The target is the Mop domain of the molybdenum-pterin-binding protein MopA from Rhodobacter capsulatus: RTSNRNTLRCTVTRVTLGAVNAEVELALTDGHSLTAVITERSATEMGLAPGVEVFALIKASFVMLAA

The starting binder is an antibody Fv with a heavy chain (HC) and a light chain (LC): VH: EVQLVESGGGLVQPGGSLRLSCAASGFFVRPFSMNWVRQAPGKGLEWVGEIKDEKDGSTTHYAESVKGRFTISRDDSKNSLYLQMNSLKTEDTAVYYCARELNLHIGPIPVSQGFDPWGQGTTVTVSS VL: DIVMTQTPLSLSVTPGQPASISCKSSQSLVVSEKHTDLNWVLQKPGQSPQRLIYEVSKLSSGVPDRFSGSGSGTDFTLKISRVEAEDVGVYYCMQGLKPPTFGQGTKLEIK

Structure prediction before any mutation:
Amino acid sequence: RTSNRNTLRCTVTRVTLGAVNAEVELALTDGHSLTAVITERSATEMGLAPGVEVFALIKASFVMLAA
Amino acid sequence: EVQLVESGGGLVQPGGSLRLSCAASGFFVRPFSMNWVRQAPGKGLEWVGEIKDEKDGSTTHYAESVKGRFTISRDDSKNSLYLQMNSLKTEDTAVYYCARELNLHIGPIPVSQGFDPWGQGTTVTVSS
Amino acid sequence: DIVMTQTPLSLSVTPGQPASISCKSSQSLVVSEKHTDLNWVLQKPGQSPQRLIYEVSKLSSGVPDRFSGSGSGTDFTLKISRVEAEDVGVYYCMQGLKPPTFGQGTKLEIK
């Protein structure tokens, strides 16, 4: 299967609700962190809260590398 | 499965010291504020203190009854929380629980969603 | 510190009947228009405390829907629509503003 998408299993560690957007901090299975910004409505409708398991879907074209 | 396990309780004389540990499994403690709560024999729950997560500066706060005598620390690399108890009094006799605090943030303002999970407790008896 | 006052302190209920526990705080627990920092904790006999309800009315995972929470500002209520034997224990209300404080507890027993 070819895919231009990366899927990461995560646990929500912090949700910060703003008026329009929500900042969602995630822990990867190895403990590293990832931050997502979604709409406040989406965060509420998905039931995001600390401890909730989610999958982060990242398009391959959005991955940047540094050395 | 998320779990907290306390250890280090025992019998100690007034004026003595004791160090409690709390080990977490099934989740990482680093992003969470962690708390100690105690329950004297036949009594209700009494908050002892907290230590904030790293993003909030790992600051500590204590109940007035223990301030200056108890110190909370965390070691996120060992996924553990500690309570150092000095100058113990008979009133400190209790079962001691550690607990993870869950917070939702509205901008910079935290809203507590309570403590989950709680540990199994470890018993401290201060008696001559 | 915010004082949390529970009534009654003891409650004896026939299985299948409803139960109601009141909790009053000395100050408003409202944090924002949609968020009030009031939680309920259950301690079953011989067990550790466990979160039952958070943010006034939200059930923790695994809590049956016969439990409900309500209230606003300073007055809060926990209800059990039909008490079962497994519901025996001590119920505490808890406010999460700093410093956290608990009510005195309400012991629920089966008649």

Residues are numbered sequentially along each chain, not by an antibody scheme. Binder residues are marked HC or LC.

The site is a patch of target strands and adjoining loops. CDR-H3 pairs with one strand, backbone to backbone: HC His105 hydrogen-bonds with target Val15 and Leu17, and HC Gly107 with Leu17. Alongside, HC Leu104 and Ile106 rest on target Leu17, while HC His105 lies against target Arg14 and Thr16. In CDR-H1, HC Phe28 covers target Asp30 and Gly31, and HC Pro31 meets target Thr13. In CDR-H2, HC Lys55 forms a salt bridge with target Glu25.

Every structure and every effect on binding described here comes from computation, not experiment. Each round starts from the working design, meaning the best so far, and is compared with it.

## Round 1: HC Asn103

Changing HC asparagine 103 to histidine seems not to matter for predicted binding. Either residue at this CDR-H3 position only grazes target Pro50, so the ring probably has little to engage. HC Phe28 picks up a contact with target Thr29, to no evident benefit. The starting design stays.

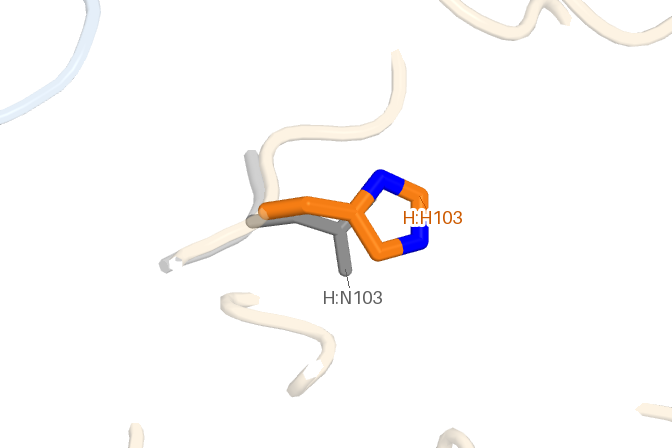
HC asparagine 103 to histidine, with the old side chain gray and the new one orange; target residues, blue in close-ups, are too distant to appear here. Dashes in these pictures mark polar contacts in a single prediction; the text goes by what most predictions agree on, which may be fewer bonds.

## Round 2: HC Gly107

The modeled complex suggests that HC glycine 107 to leucine loosens binding. The glycine hydrogen-bonds with the backbone of target Leu17, whereas the variant cannot be placed reliably. Glycine allows close approaches and backbone angles that leucine resists, which may be the reason, although there are no dependable new contacts to check. Glycine is kept.

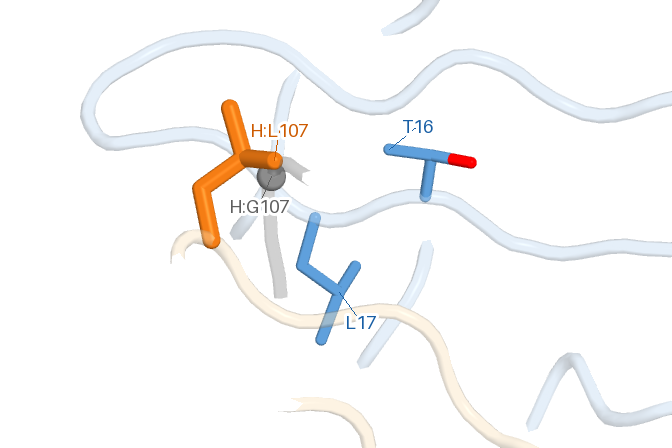
HC glycine 107 to leucine, beside target Thr16 and Leu17.

## Round 3: HC Pro31 and Lys55

In the variant combining HC proline 31 to phenylalanine and HC lysine 55 to arginine, predicted recognition of the target is far better. Proline touches only target Thr13, while the larger phenyl ring also reaches Ala27 and Ser33. Arginine keeps the salt bridge to target Glu25 and adds one to Glu23, as suits its broad guanidinium group. It also lies against target Arg14, despite their like charges.

Nearby, HC Asp53 gains a salt bridge with target Arg14, HC Arg30 hydrogen-bonds to the backbone of target Gly31, and HC Phe28 reaches target Thr29. The credit cannot be divided between the substitutions, and both enter the working design.

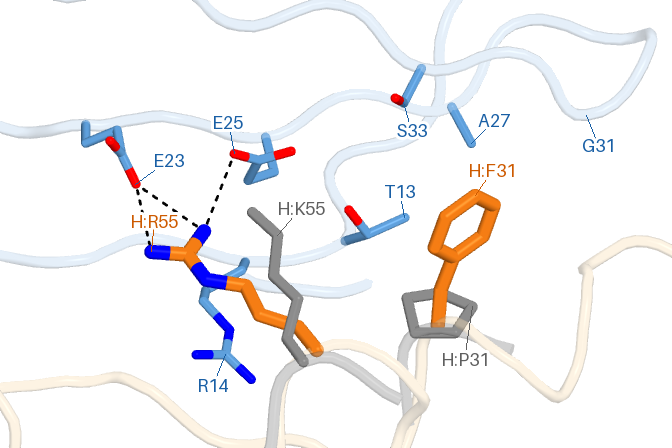
HC proline 31 to phenylalanine and lysine 55 to arginine, with target Thr13, Arg14, Glu23, Glu25, Ala27 and Ser33.

## Round 4: HC His105

Judged against the working design, HC histidine 105 to asparagine confers essentially no change in predicted binding. Asparagine retains the backbone pairing with target Val15 and Leu17 and the contact with Thr16, but leaves Arg14. HC Arg55 trades its bridge to target Glu23 for contacts with Thr13, and HC Phe31 loses target Ser33. These gains and losses may cancel. The substitution is not adopted.

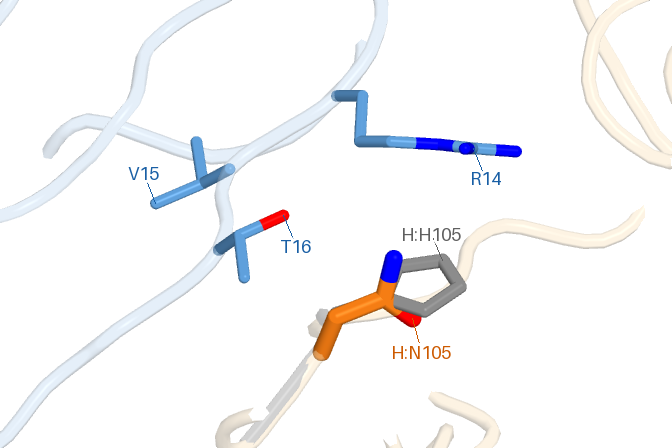
HC histidine 105 to asparagine, with target Arg14, Val15 and Thr16.

## Round 5: LC His35

Changing LC histidine 35 to tryptophan seems to hurt binding in the model. This CDR-L1 position only brushes target Leu17, and the much larger indole does no more. The contacts do not explain the loss, and histidine stays.

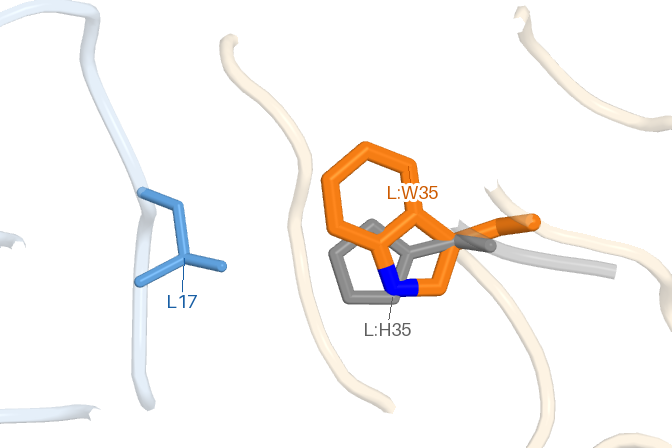
LC histidine 35 to tryptophan, near target Leu17.

## Round 6: HC Asn103

Modeling suggests that HC asparagine 103 to histidine, now made in the round 3 design, leaves binding about the same. Both side chains again make only glancing contact with target Pro50, so the changes in the other loops appear to give this position no new role. Asparagine is retained.

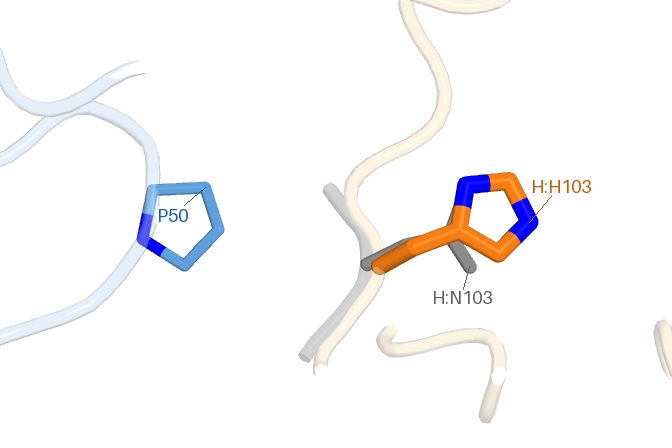
HC asparagine 103 to histidine, near target Pro50.

## Round 7: HC Ile106

In the HC isoleucine 106 to phenylalanine variant, recognition is predicted to be poorer. Both residues sit against target Leu17, so the contacts alone give no reason. A branched aliphatic side chain may fit that leucine better than a flat, rigid ring, even though both are hydrophobic. Isoleucine remains.

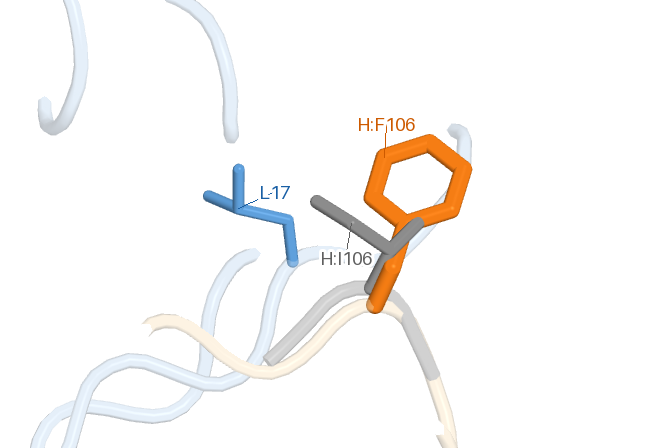
HC isoleucine 106 to phenylalanine, against target Leu17.

## Round 8: HC Asn103 and LC Pro99

Against the working design, pairing HC asparagine 103 to histidine with LC proline 99 to serine makes no real difference to computed binding. The HC position still just skims target Pro50, and the LC position, in CDR-L3, has no lasting target contact with either residue. Neither substitution is carried forward.

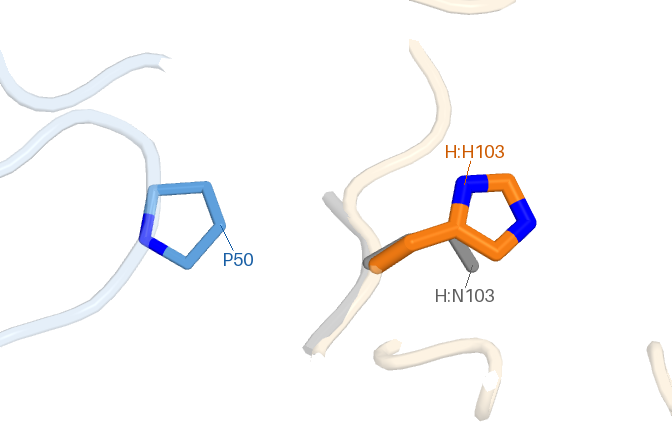
The HC asparagine 103 to histidine substitution, with target Pro50.

## Round 9: HC Phe28 and Phe32

Together, HC phenylalanine 28 to leucine and HC phenylalanine 32 to asparagine seem to hurt predicted binding badly. Beforehand, HC Phe28 covers the target loop from Thr29 to Gly31, and HC Phe32 rests on target Thr13. Afterward the binder shifts: HC Leu28 pairs with the backbone of target Gly51, and HC Asn32 hydrogen-bonds to that of target Pro50.

HC Phe31 leaves target Ala27 and Ser33 for Thr11 and Pro50, and HC Arg30 loses its bond to target Gly31. One or both rings probably hold CDR-H1 in place, and the new contacts do not make up for their removal. Both phenylalanines stay.

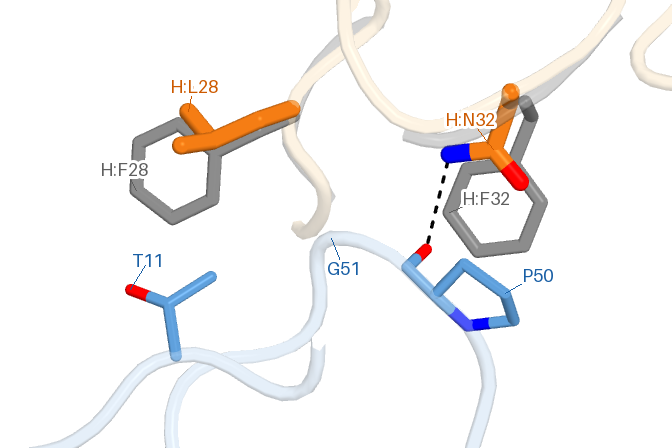
HC phenylalanine 28 to leucine and phenylalanine 32 to asparagine, with the old binder laid onto the new pose near target Thr11, Pro50 and Gly51.

## Round 10: HC Asp53 and Arg55

The modeled complex suggests that HC aspartate 53 to glutamine with HC arginine 55 to tryptophan leaves binding much as it is. Glutamine replaces the salt bridge to target Arg14 with a hydrogen bond. Tryptophan gives up the bridges to target Glu23 and Glu25, but lies against Arg14 and Glu25 without bringing a positive charge near Arg14.

HC Phe32 also gains contact with target Pro50 and Gly51, and HC His105 hydrogen-bonds to target Arg14. Packing and reduced repulsion may offset the lost charge pairs. The working design is unchanged.

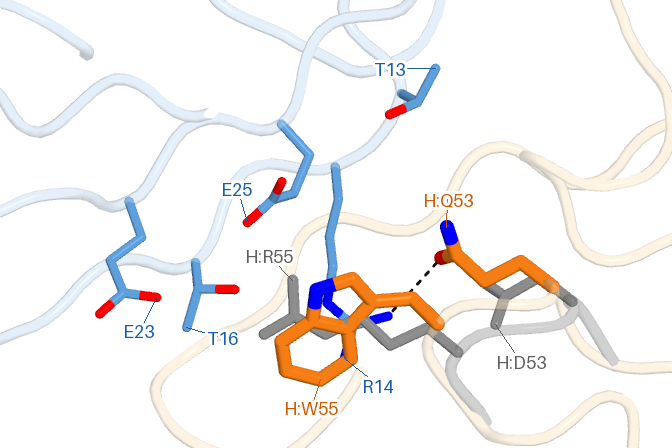
HC aspartate 53 to glutamine and arginine 55 to tryptophan, with target Thr13, Arg14, Thr16, Glu23 and Glu25.

## Round 11: HC His105

In the HC histidine 105 to phenylalanine variant, predicted recognition is slightly better. The contacts are the same: the backbone pairs with target Val15 and Leu17, and the ring rests on Arg14 and Thr16. A larger, less polar ring may cover the nonpolar parts of those side chains a little better. HC Phe105 joins the working design.

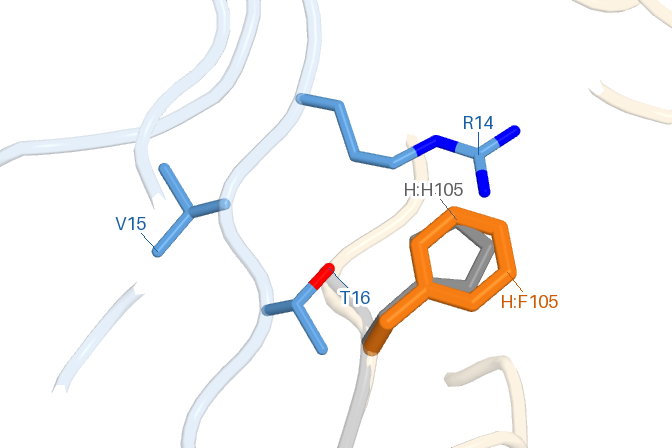
HC histidine 105 to phenylalanine, with target Arg14, Val15 and Thr16.

## Round 12: HC Asp53 and LC Pro100

Judged against the working design, HC aspartate 53 to serine plus LC proline 100 to isoleucine confers no appreciable change in modeled binding. Serine hydrogen-bonds to target Arg14 in place of the salt bridge, hinting that a neutral polar partner suffices here. The CDR-L3 position has no stable target contact before or after. The pair is set aside.

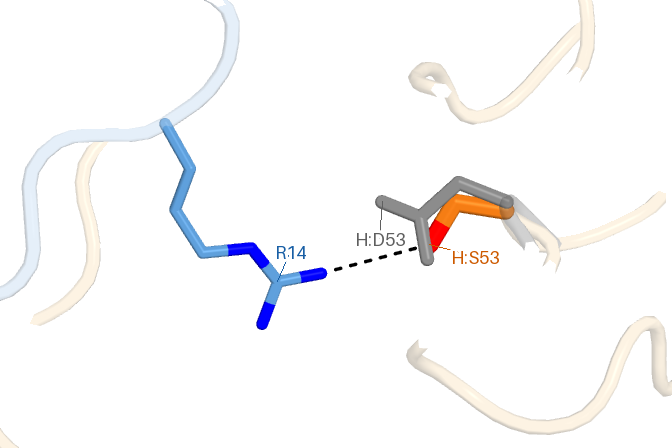
HC aspartate 53 to serine, beside target Arg14.

## Round 13: HC Phe105 and Gly107

Combining HC phenylalanine 105 to glutamate with HC glycine 107 to leucine seems to hurt computed binding severely. Glutamate keeps the backbone pairing and packing, and even adds a salt bridge to target Arg14. Leucine, however, loses the glycine's backbone bond to target Leu17. Since this leucine is unfavorable alone in round 2, it probably contributes, while the glutamate's share is unknown. Neither is kept.

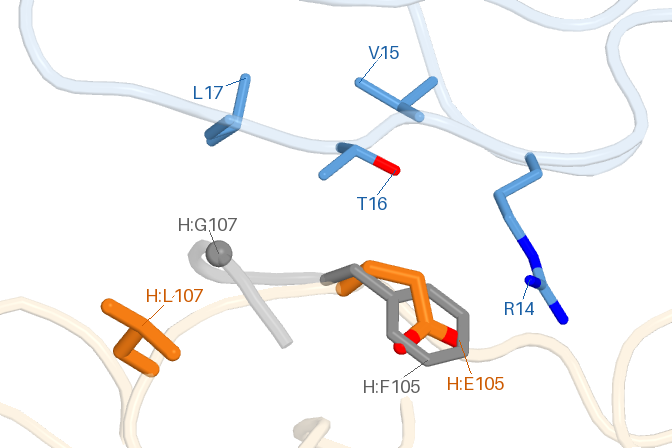
HC phenylalanine 105 to glutamate and glycine 107 to leucine, along target Arg14 to Leu17.

## Round 14: HC Arg55 and Phe105

The model suggests that HC arginine 55 to tryptophan with HC phenylalanine 105 to valine greatly loosens binding. Both original side chains lie against target Arg14, and the arginine also bridges to target Glu23 and Glu25. Replacing them together may remove too much support there, but the variant's placement is too uncertain to confirm this or to blame either substitution. Both are discarded.

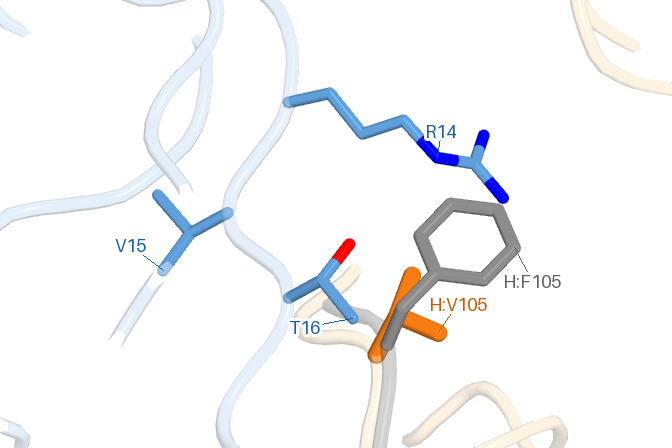
HC phenylalanine 105 to valine, with target Arg14, Val15 and Thr16.

## Round 15: HC Val29 and Asp53

With HC valine 29 to isoleucine and HC aspartate 53 to serine, recognition is predicted to be slightly better. Serine again exchanges the salt bridge with target Arg14 for a hydrogen bond. Neither residue at HC position 29 makes sustained contact with the target.

Because the serine brings no gain in the round 12 pair, isoleucine might help by supporting CDR-H1 from within. Neither substitution is tested alone, though, and the contacts do not explain the gain. Both are carried forward.

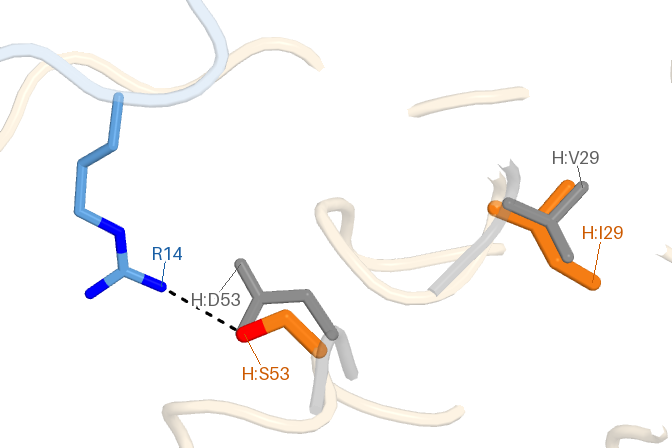
HC valine 29 to isoleucine and aspartate 53 to serine, with target Arg14.

## Round 16: HC Phe105

Relative to the working design, HC phenylalanine 105 to methionine confers diminished predicted binding. Methionine keeps the backbone pairing and still touches target Arg14 and Thr16, but HC Ser53 loses its hydrogen bond to that arginine. A flexible chain may steady target Arg14 less well than a flat ring does. Phenylalanine stays.

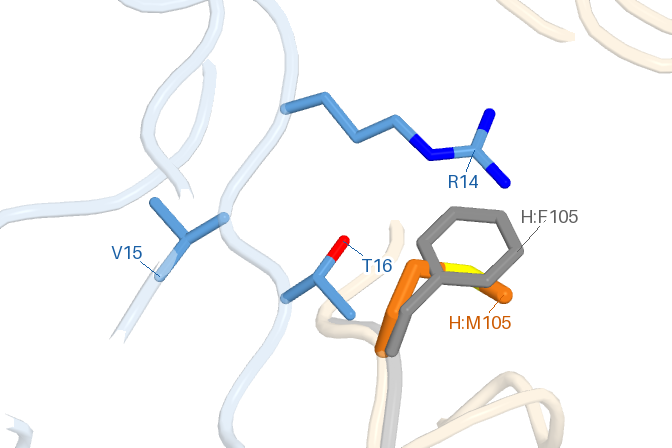
HC phenylalanine 105 to methionine, with target Arg14, Val15 and Thr16.

## Round 17: HC Val111 and LC Pro100

Changing HC valine 111 to leucine and LC proline 100 to isoleucine seems not to matter for modeled binding. These CDR-H3 and CDR-L3 positions make no persistent target contact in either form. HC Glu1 comes near the like-charged target Glu53, with no apparent net cost. Neither substitution is adopted.

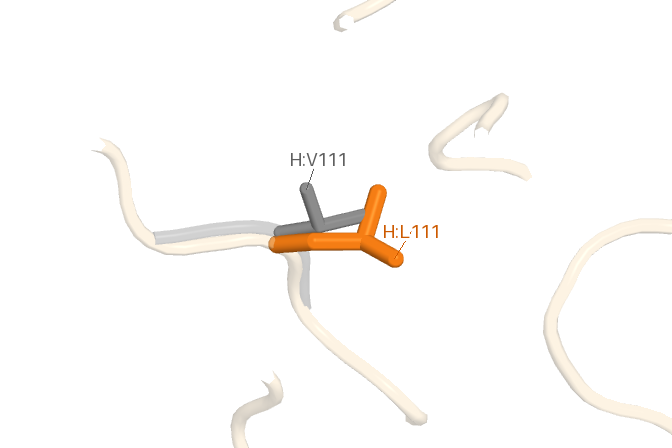
HC valine 111 to leucine, with no target residue near enough to draw.

## Round 18: HC Arg55 and Phe105

The modeled complex suggests that HC arginine 55 to lysine with HC phenylalanine 105 to glutamine loosens binding by a large margin. Lysine bridges to target Glu25 but no longer to Glu23. Glutamine keeps the backbone pairing, yet sets a flexible polar side chain against target Arg14 and Thr16 in place of a ring. HC Glu1 again approaches target Glu53. Either substitution could account for the loss, and both are dropped.

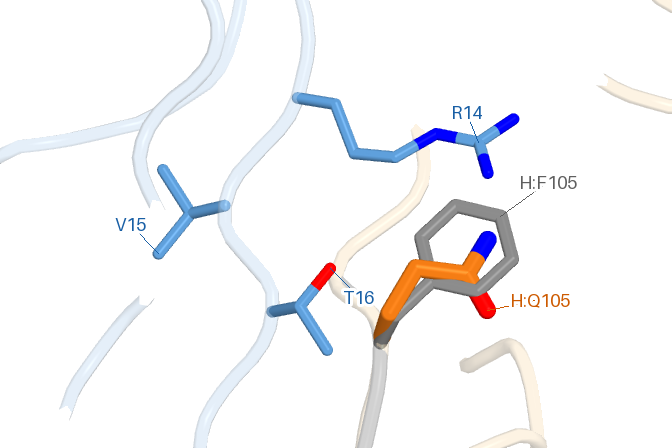
HC phenylalanine 105 to glutamine, with target Arg14, Val15 and Thr16.

## Round 19: HC Asp56 and Phe105

In the variant with HC aspartate 56 to tyrosine and HC phenylalanine 105 to glutamine, predicted recognition is far poorer. Tyrosine, in CDR-H2, offers target Arg14 a hydrogen bond where aspartate makes a salt bridge. Glutamine holds the backbone pairing and target Thr16 but lets go of Arg14.

HC Ser53 also loses target Arg14 and HC Arg55 its bridge to target Glu23, although HC Phe31 gains target Gly31. The network around target Arg14 appears to weaken, and the cause cannot be assigned to one substitution. Neither is kept.

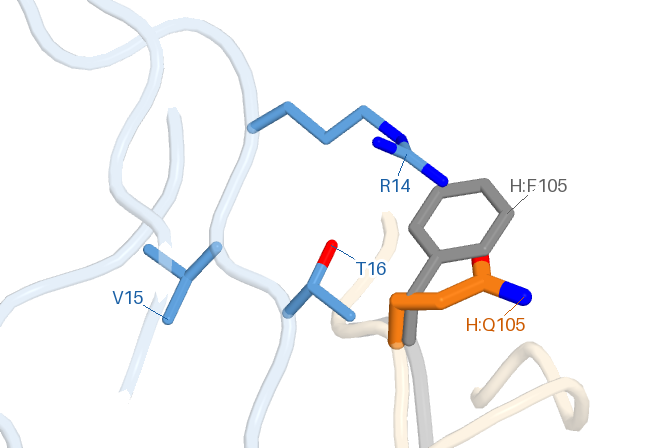
The HC phenylalanine 105 to glutamine substitution, beside target Arg14, Val15 and Thr16.

## The resulting design

The best design overall is the working design from round 15: VH: EVQLVESGGGLVQPGGSLRLSCAASGFFIRFFSMNWVRQAPGKGLEWVGEIKSERDGSTTHYAESVKGRFTISRDDSKNSLYLQMNSLKTEDTAVYYCARELNLFIGPIPVSQGFDPWGQGTTVTVSS VL: DIVMTQTPLSLSVTPGQPASISCKSSQSLVVSEKHTDLNWVLQKPGQSPQRLIYEVSKLSSGVPDRFSGSGSGTDFTLKISRVEAEDVGVYYCMQGLKPPTFGQGTKLEIK

It carries HC Ile29, Phe31, Ser53, Arg55 and Phe105, with the LC unchanged. It is predicted to bind far better than the starting design, with the largest step in round 3. Confidence in its modeled interface is moderate.

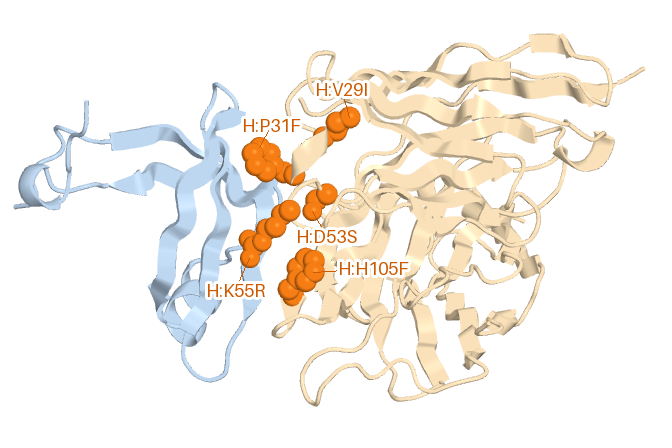
The whole final complex, with the target pale blue, the binder pale orange and the side chains that differ from the start as orange spheres.

The predictions favor a CDR-H3 whose backbone pairs with target Val15 and Leu17, with aliphatic HC Leu104 and Ile106 alongside and glycine at HC position 107. At HC position 105, phenylalanine over target Arg14 and Thr16 does best, with histidine and asparagine a little behind. In CDR-H1, the favored arrangement has aromatic rings at HC positions 28, 31 and 32, spread over target Thr13, Ala27, Ser33 and the loop from Thr29 to Gly31.

For the target's charged patch, the favored design uses HC Arg55 to span target Glu23 and Glu25, while acidic HC Asp56 and a polar side chain at HC position 53, charged or not, meet target Arg14. Much of this evidence comes from paired substitutions, so it supports the arrangement more firmly than any single residue.

The predictions argue against leucine at HC position 107, phenylalanine at HC position 106, tryptophan at LC position 35, giving up HC Phe105, and removing the rings of HC Phe28 and Phe32 together. Substitutions at the fringe of the site offer little, and an added salt bridge or hydrogen bond is not expected to rescue a design that loses part of its strand pairing or the seating of CDR-H1.